Researcher: What is the target?

Modeller: It is an EAL domain-containing protein from Bacillales, and the sequence may represent just one domain. The site combines an exposed strand, a neighbouring helix and nearby loops.

Researcher: The target sequence is MNLRKALERNEFIPFYQPQMNLETNEIIGAEALIRWNHPERGMIAPADFIPKAEETSLIIPIGEWALRTACMQNKKWQDDGFPPITVAVNISAKQFFQSRLPEVVRKVLNETGLEPKYLEIEITESMTLDVESAISTLIELKKIGVMISIDDFRTGYSSLN

The starting design, a 92-residue minibinder, is MKEKIEKILEKLEKLLAKGNASPEEVIKELKETMKEFAKIGIKANRNVKIYLDYENGELVVKGVEIKSEDGKFKAKIEVDEKGKVNVKWRLR

Predicted complex (target, then binder):
């Protein structure tokens, strides 16, 4: 499998899992999930390629693609007249600590025109274990105005099924 | 069952009602809450989120979302802009 060329070849596809209001059953958000549409193996779930992407640092450009794609899609939904929702994007540890994430998020929001309150950044509990570095990044992200959530309280990075 | 669920959520509700609950405090209580839910057959180990805000120079928790692995239980505890805590849950 050639993960390095997958981005150039446009082999990644965003899936969106709806999030519902418990009282109204209205869609209030969508979680962006990346699938790799491999030419020979078909659709590959994140659990099967994200670990390799992290090892090779390919997660950084793939993660930026995911952020941009989700923000563009949410902006398109708004432009098409749908009620506004949040889009949630999962952030890997390498993106969080090694990619100047707040600068990337600001750039993506400016490029797509999506208001920050409609983007949710999802991180894992394990990323908060390095307290000072993690807190500074989280504060900077909140100052941009994005939503931030922490998940996966049992283990490190988990499947996004 | 309703009474058991409401009792299990009560400590999280009270913690968020303080208005300045730290991520560390909420994560600790949430892990205990998940253990209590498991005792009554509600397993939510990987489908739990907390929502962060930034106030007075500190990160604080303004929301918790719990979903069971089988999709039958969902709960959300939120602090609104006026500091009021809203607890909503559903069991199918």

How do they meet?

Modeller: The structures, and the effect of each change, are inferred from computation rather than measured. The binder's first strand pairs with the target's strand at I148 and I150, while its second helix lies against target F153. Each mutant is compared with the template, the best design so far.

Researcher: What does D to E at position 53 do? The aspartate, in the binder's first strand, forms a salt bridge with target K142.

Modeller: It is predicted to be harmless. E53 keeps the bridge, so either acid seems to serve, although binder R90 loses its hydrogen bond to target N25. With no clear gain, the template stays.

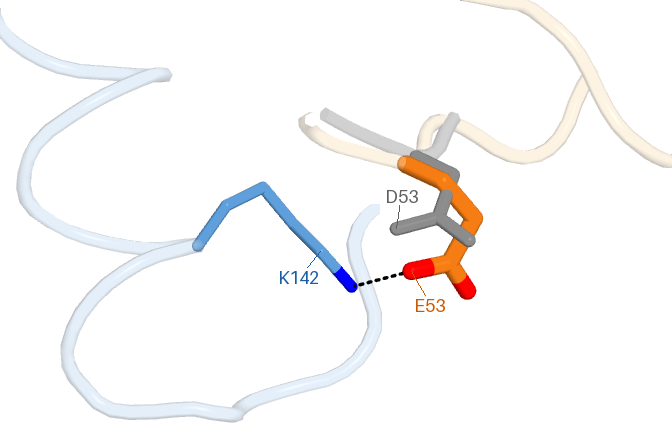
D to E at position 53 beside target K142, with the old side chain gray, the new one orange and target residues blue. The close-ups each come from a single predicted structure, whose polar contacts are dashed; the text follows the consensus of the predictions, so the two can differ.

Researcher: What about Y to F at position 54 with K to F at position 88? Y54 lies against target I139, K142 and K143, and K88, in the fourth strand, bridges to target E23.

Modeller: The predicted effect is negative. F54 loses K143, F88 trades the salt bridge for packing against target L22 and E23, and binder D53 loses its bridge too. The lost polar groups may matter, but neither change can be blamed alone.

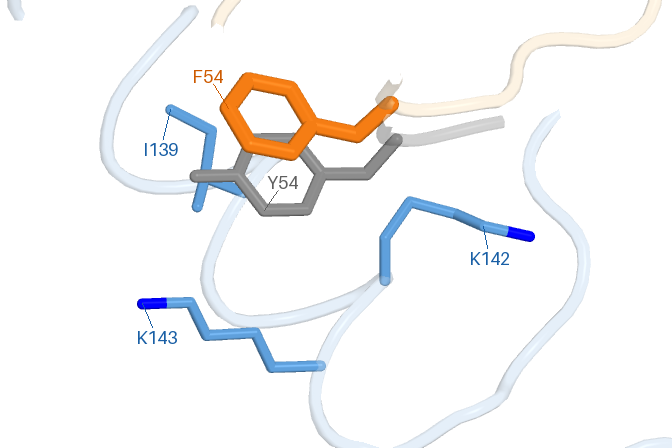
Y to F at position 54, with target I139, K142 and K143.

Researcher: And L to F at position 52? This first-strand leucine touches target I148 and I150 and makes a backbone hydrogen bond to I148.

Modeller: That is predicted to destabilize the complex greatly. The ring reaches target L138, but the backbone bond disappears, as does side-chain packing between binder I50 and target I150. The extra bulk probably disturbs the strand pairing.

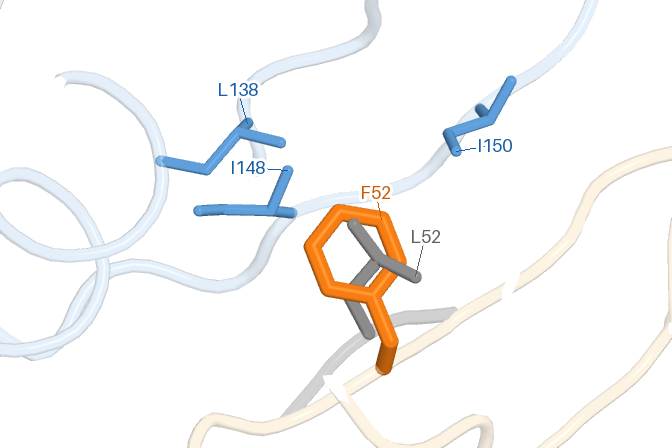
L to F at position 52, with target L138, I148 and I150.

Researcher: Next door, Y51 rests on target M147 and S149. How does Y to D at position 51 fare?

Modeller: The predicted effect is strongly negative. The ring's packing is gone, and D51 sits near target E120, where the like charges probably repel. Binder I50 also loses its packing against target I150.

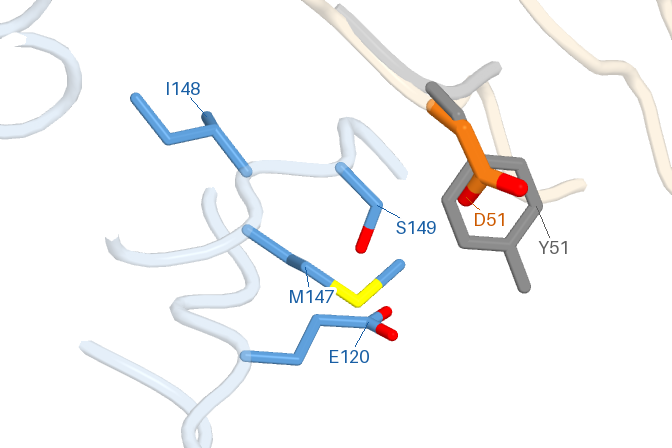
Y to D at position 51, with target E120, M147, I148 and S149.

Researcher: In the binder's second strand, L59 meets target I135, L138 and I139. What happens with L to D at position 59?

Modeller: It is predicted to be very harmful. The binder adopts a different pose, with D59 making no lasting contact. Burying a carboxylate against that hydrophobic helix face would probably be costly.

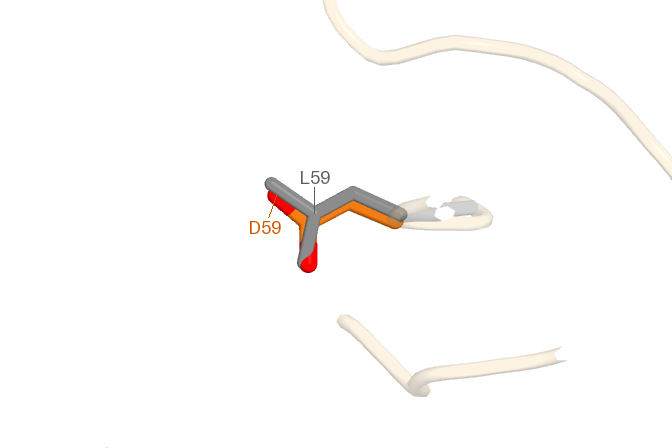
L to D at position 59, with the old binder laid onto the new pose and no target residue near enough to draw.

Researcher: Take L to Y at position 30 with N to W at position 45. L30, in the second helix, touches target F153, which the loop residue N45 only grazes.

Modeller: Together they are predicted to destabilize the complex. Y30 still meets F153, W45 reaches target L160 and binder R46 gains target R154, but binder I50 loses packing against target I150. Either large ring might be disturbing the fit.

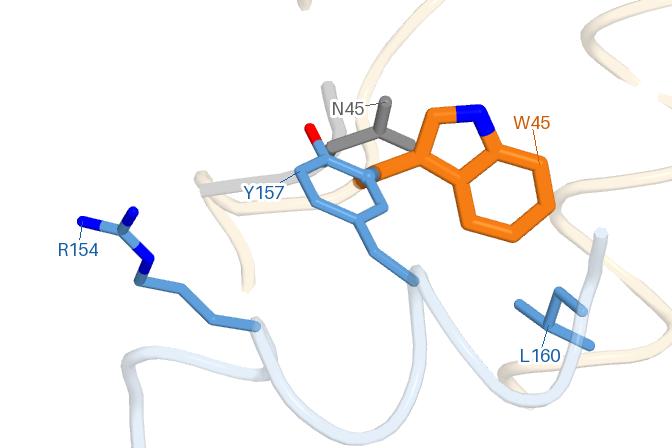
N to W at position 45, with target R154, Y157 and L160.

Researcher: What if that leucine against F153 changes differently, L to M at position 30?

Modeller: The predicted effect is neutral, and the template stands. Methionine, flexible and hydrophobic, keeps the contact. Binder D53 and R90 lose their polar links to target K142 and N25, which suggests those links are dispensable.

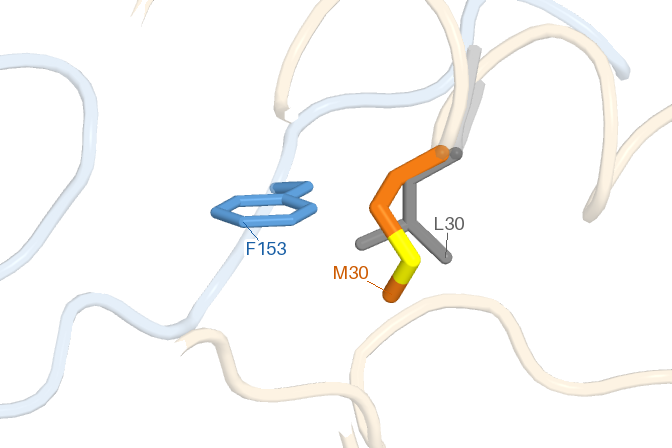
L to M at position 30, with target F153.

Researcher: Back to the tyrosine over target M147 and S149: Y to A at position 51?

Modeller: This is predicted to be harmful. A51 only brushes target I148 and S149. Since alanine costs less than aspartate did, the ring's packing seems useful in itself, and a negative charge probably adds a further penalty.

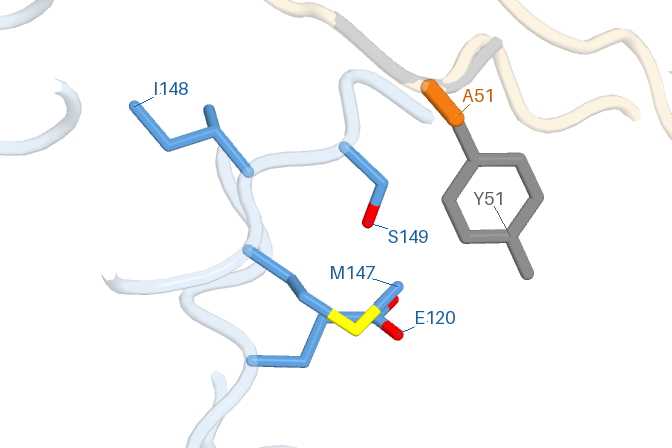
Y to A at position 51, with target E120, M147, I148 and S149.

Researcher: Suppose L to K at position 30 accompanies L to F at position 52. The first leucine touches target F153, the second I148 and I150.

Modeller: The pair has a negative predicted effect. F52 again lacks the backbone bond. K30 bridges to target E125 and D152, while binder K31 loses E125 and binder I27 and V48 lose F153. The harm is smaller than with F52 alone, so the new bridges may partly compensate.

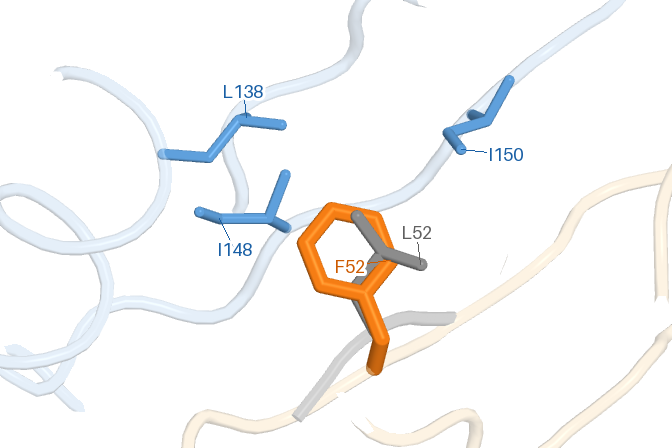
L to F at position 52, with target L138, I148 and I150.

Researcher: How about N to D at position 45 with K to V at position 88? N45 skims target F153, and K88 has its salt bridge to target E23.

Modeller: This mutant is predicted to stabilize the complex and becomes the template. D45 forms a salt bridge with target R154, and V88 nestles against target L22 and E23. Both the charge pairing and the compact hydrophobic contact are plausible gains, but their shares cannot be separated.

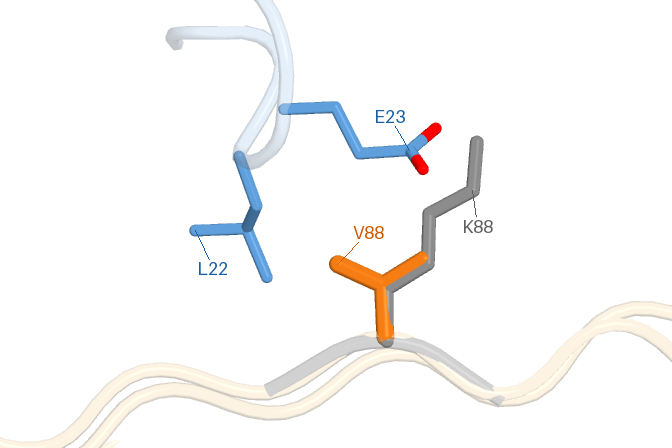
K to V at position 88, with target L22 and E23.

Researcher: On this template, L52 still bonds to target I148 and touches I150. What does L to F at position 52 do here?

Modeller: Once more the predicted effect is strongly negative. F52 reaches target L138 and loses the bond to I148. Binder R46 gains backbone bonds to target D152 and F153, which apparently cannot make up for it.

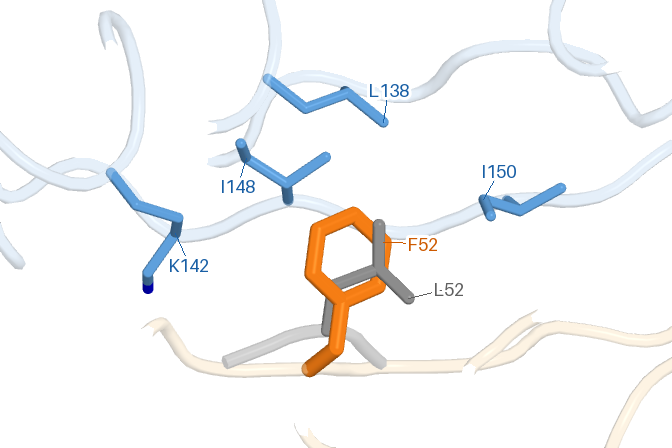
L to F at position 52, with target L138, K142, I148 and I150.

Researcher: Consider K to G at position 49 with V to L at position 88. K49, in the first strand, bridges to target E120 and E122 and touches S149, while V88 meets target L22 and E23.

Modeller: They are predicted to be very harmful. G49 has no side chain to reach the glutamates, and L88 keeps only E23. Lost charge pairing and a floppier strand are likely causes, though the leucine may contribute.

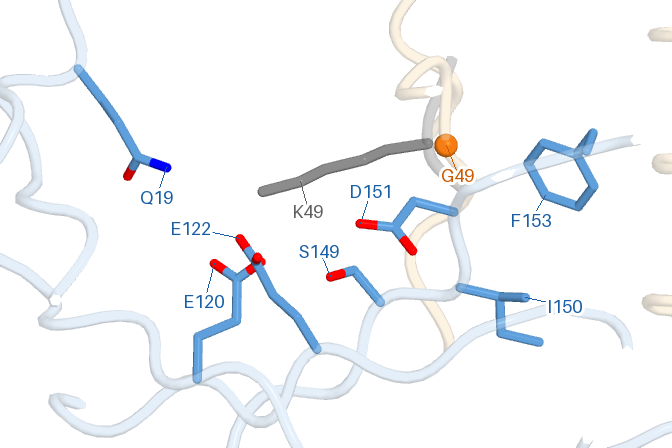
K to G at position 49, with target Q19, E120, E122, S149, I150, D151 and F153.

Researcher: What of L to Q at position 59, replacing the leucine against target I135, L138 and I139?

Modeller: Severe destabilization is predicted. The pose changes again, and Q59 finds no stable partner. Glutamine is uncharged, so the common problem with aspartate seems to be polarity where the target offers a hydrophobic surface.

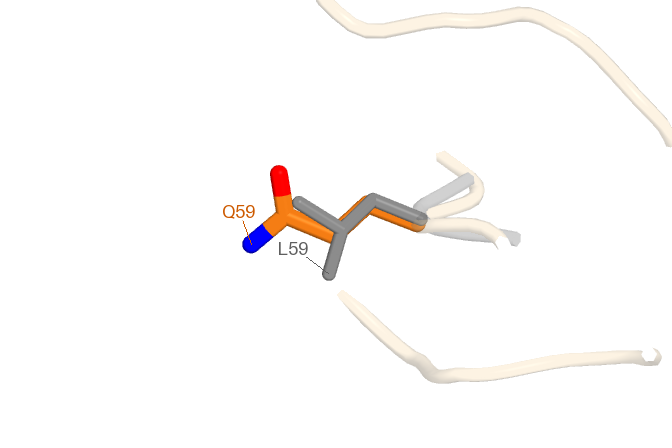
L to Q at position 59, with the old binder laid onto the new pose and no target residue near enough to draw.

Researcher: And V to Y at position 88, where valine touches target L22 and E23?

Modeller: The predicted effect is negative. Tyrosine touches the same residues, but binder R90 loses its bond to target N25, and binder I27 loses contact with target E125. A large ring may fit this loop less well, though the contacts do not settle why.

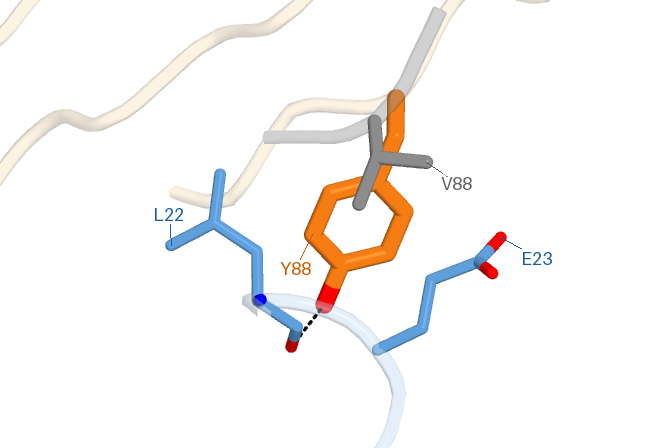
V to Y at position 88, with target L22 and E23.

Researcher: V48, in the first strand, lies against target F153. What comes of V to A at position 48?

Modeller: It is predicted to be helpful, and the mutant becomes the template. A48 makes only glancing contact with target I150 through F153, and binder I27 loses target E125. The contacts do not explain the gain, though a smaller side chain might give F153 room to settle.

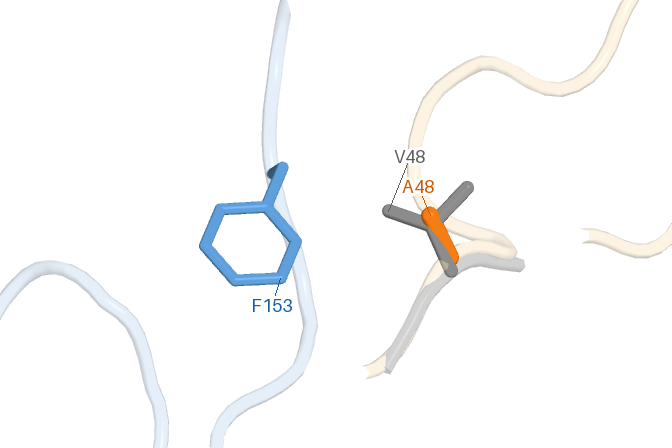
V to A at position 48, with target F153.

Researcher: What about I to H at position 50? The isoleucine touches target I150 and F153, with a backbone bond to I150.

Modeller: A large negative effect is predicted. H50 keeps the bond and F153 but loses packing against I150, and the pose shifts. Binder L30, K31 and M34 lose target F153, E125 and T155, respectively. A polar ring probably fits poorly where strand and helix pack together.

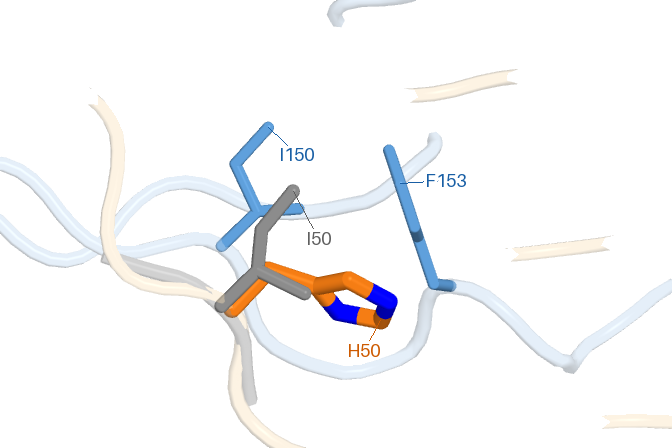
I to H at position 50, with target I150 and F153.

Researcher: Binder K43 sits in a loop without any consistent target contact. Does K to N at position 43 matter?

Modeller: It is predicted to stabilize the complex, so it joins the template. N43 just brushes target S158, and binder M34 gains packing against target F153. The benefit may be indirect, through the loop's shape or the removal of a positive charge.

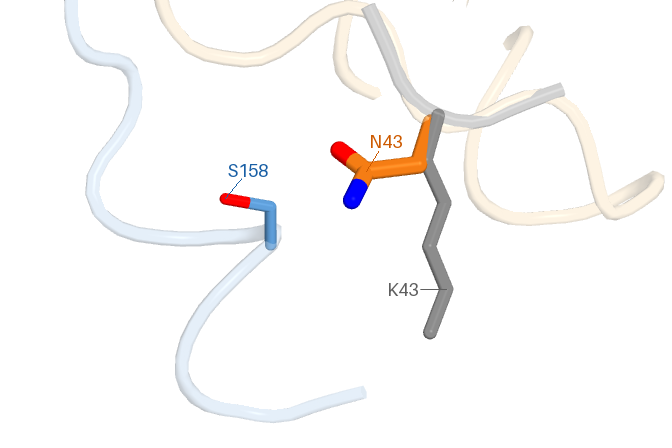
K to N at position 43, with target S158.

Researcher: How does A to N at position 38 fare with K to Y at position 49? A38, in the second helix, grazes target Y157 and N161. K49 bridges to target E120 and E122 and touches S149 and D151.

Modeller: The combination is predicted to be highly harmful. N38 lightly contacts target T155 and Y157, Y49 keeps only D151, and binder Y51 loses target M147. Losing the salt bridges is the likeliest cause, as with glycine, although neither mutant changes position 49 alone.

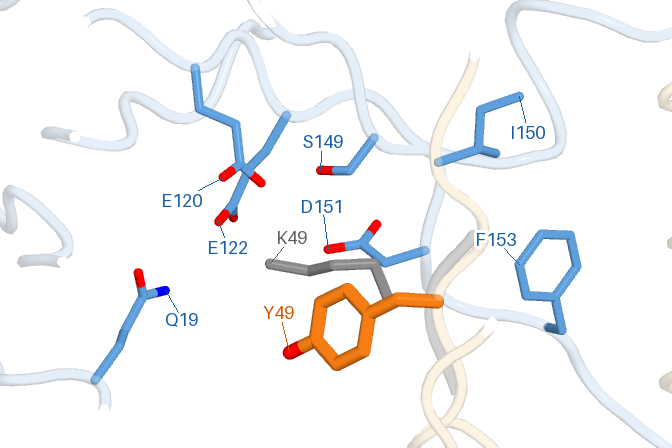
K to Y at position 49, with target Q19, E120, E122, S149, I150, D151 and F153.

Researcher: Which design comes out best overall?

Modeller: The one carrying N43, D45, A48 and V88, predicted to be far better than the start, with a confidently modelled interface. Here D45 hydrogen-bonds to target T155 instead of bridging to R154, and binder R46 bridges to target D152.

Its sequence is MKEKIEKILEKLEKLLAKGNASPEEVIKELKETMKEFAKIGINADRNAKIYLDYENGELVVKGVEIKSEDGKFKAKIEVDEKGKVNVVWRLR

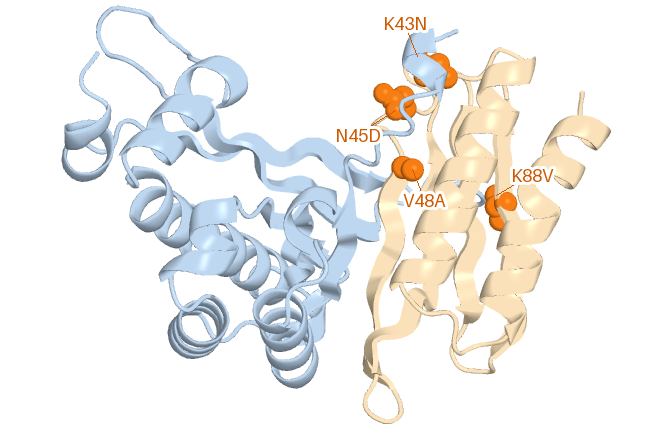
The whole final complex, with the target pale blue, the binder pale orange and side chains that differ from the start as orange spheres.

Researcher: So what does this target want from a binder?

Modeller: The predictions favor a strand paired with target I148 and I150, carrying aliphatic side chains at binder I50 and L52, with L59 covering the hydrophobic helix beside it. They favor a ring at 51 over target M147 and S149 and, less certainly, lysine at 49 facing target E120 and E122. Around target F153, leucine or methionine serves at 30, and alanine is preferred to valine at 48. At the edges, they favor asparagine at 43, and aspartate at 45 together with valine at 88, while either acid works at 53. They disfavor polar residues at 59, histidine at 50, phenylalanine at 52, tyrosine at 88, and an acid at 51 beside target E120.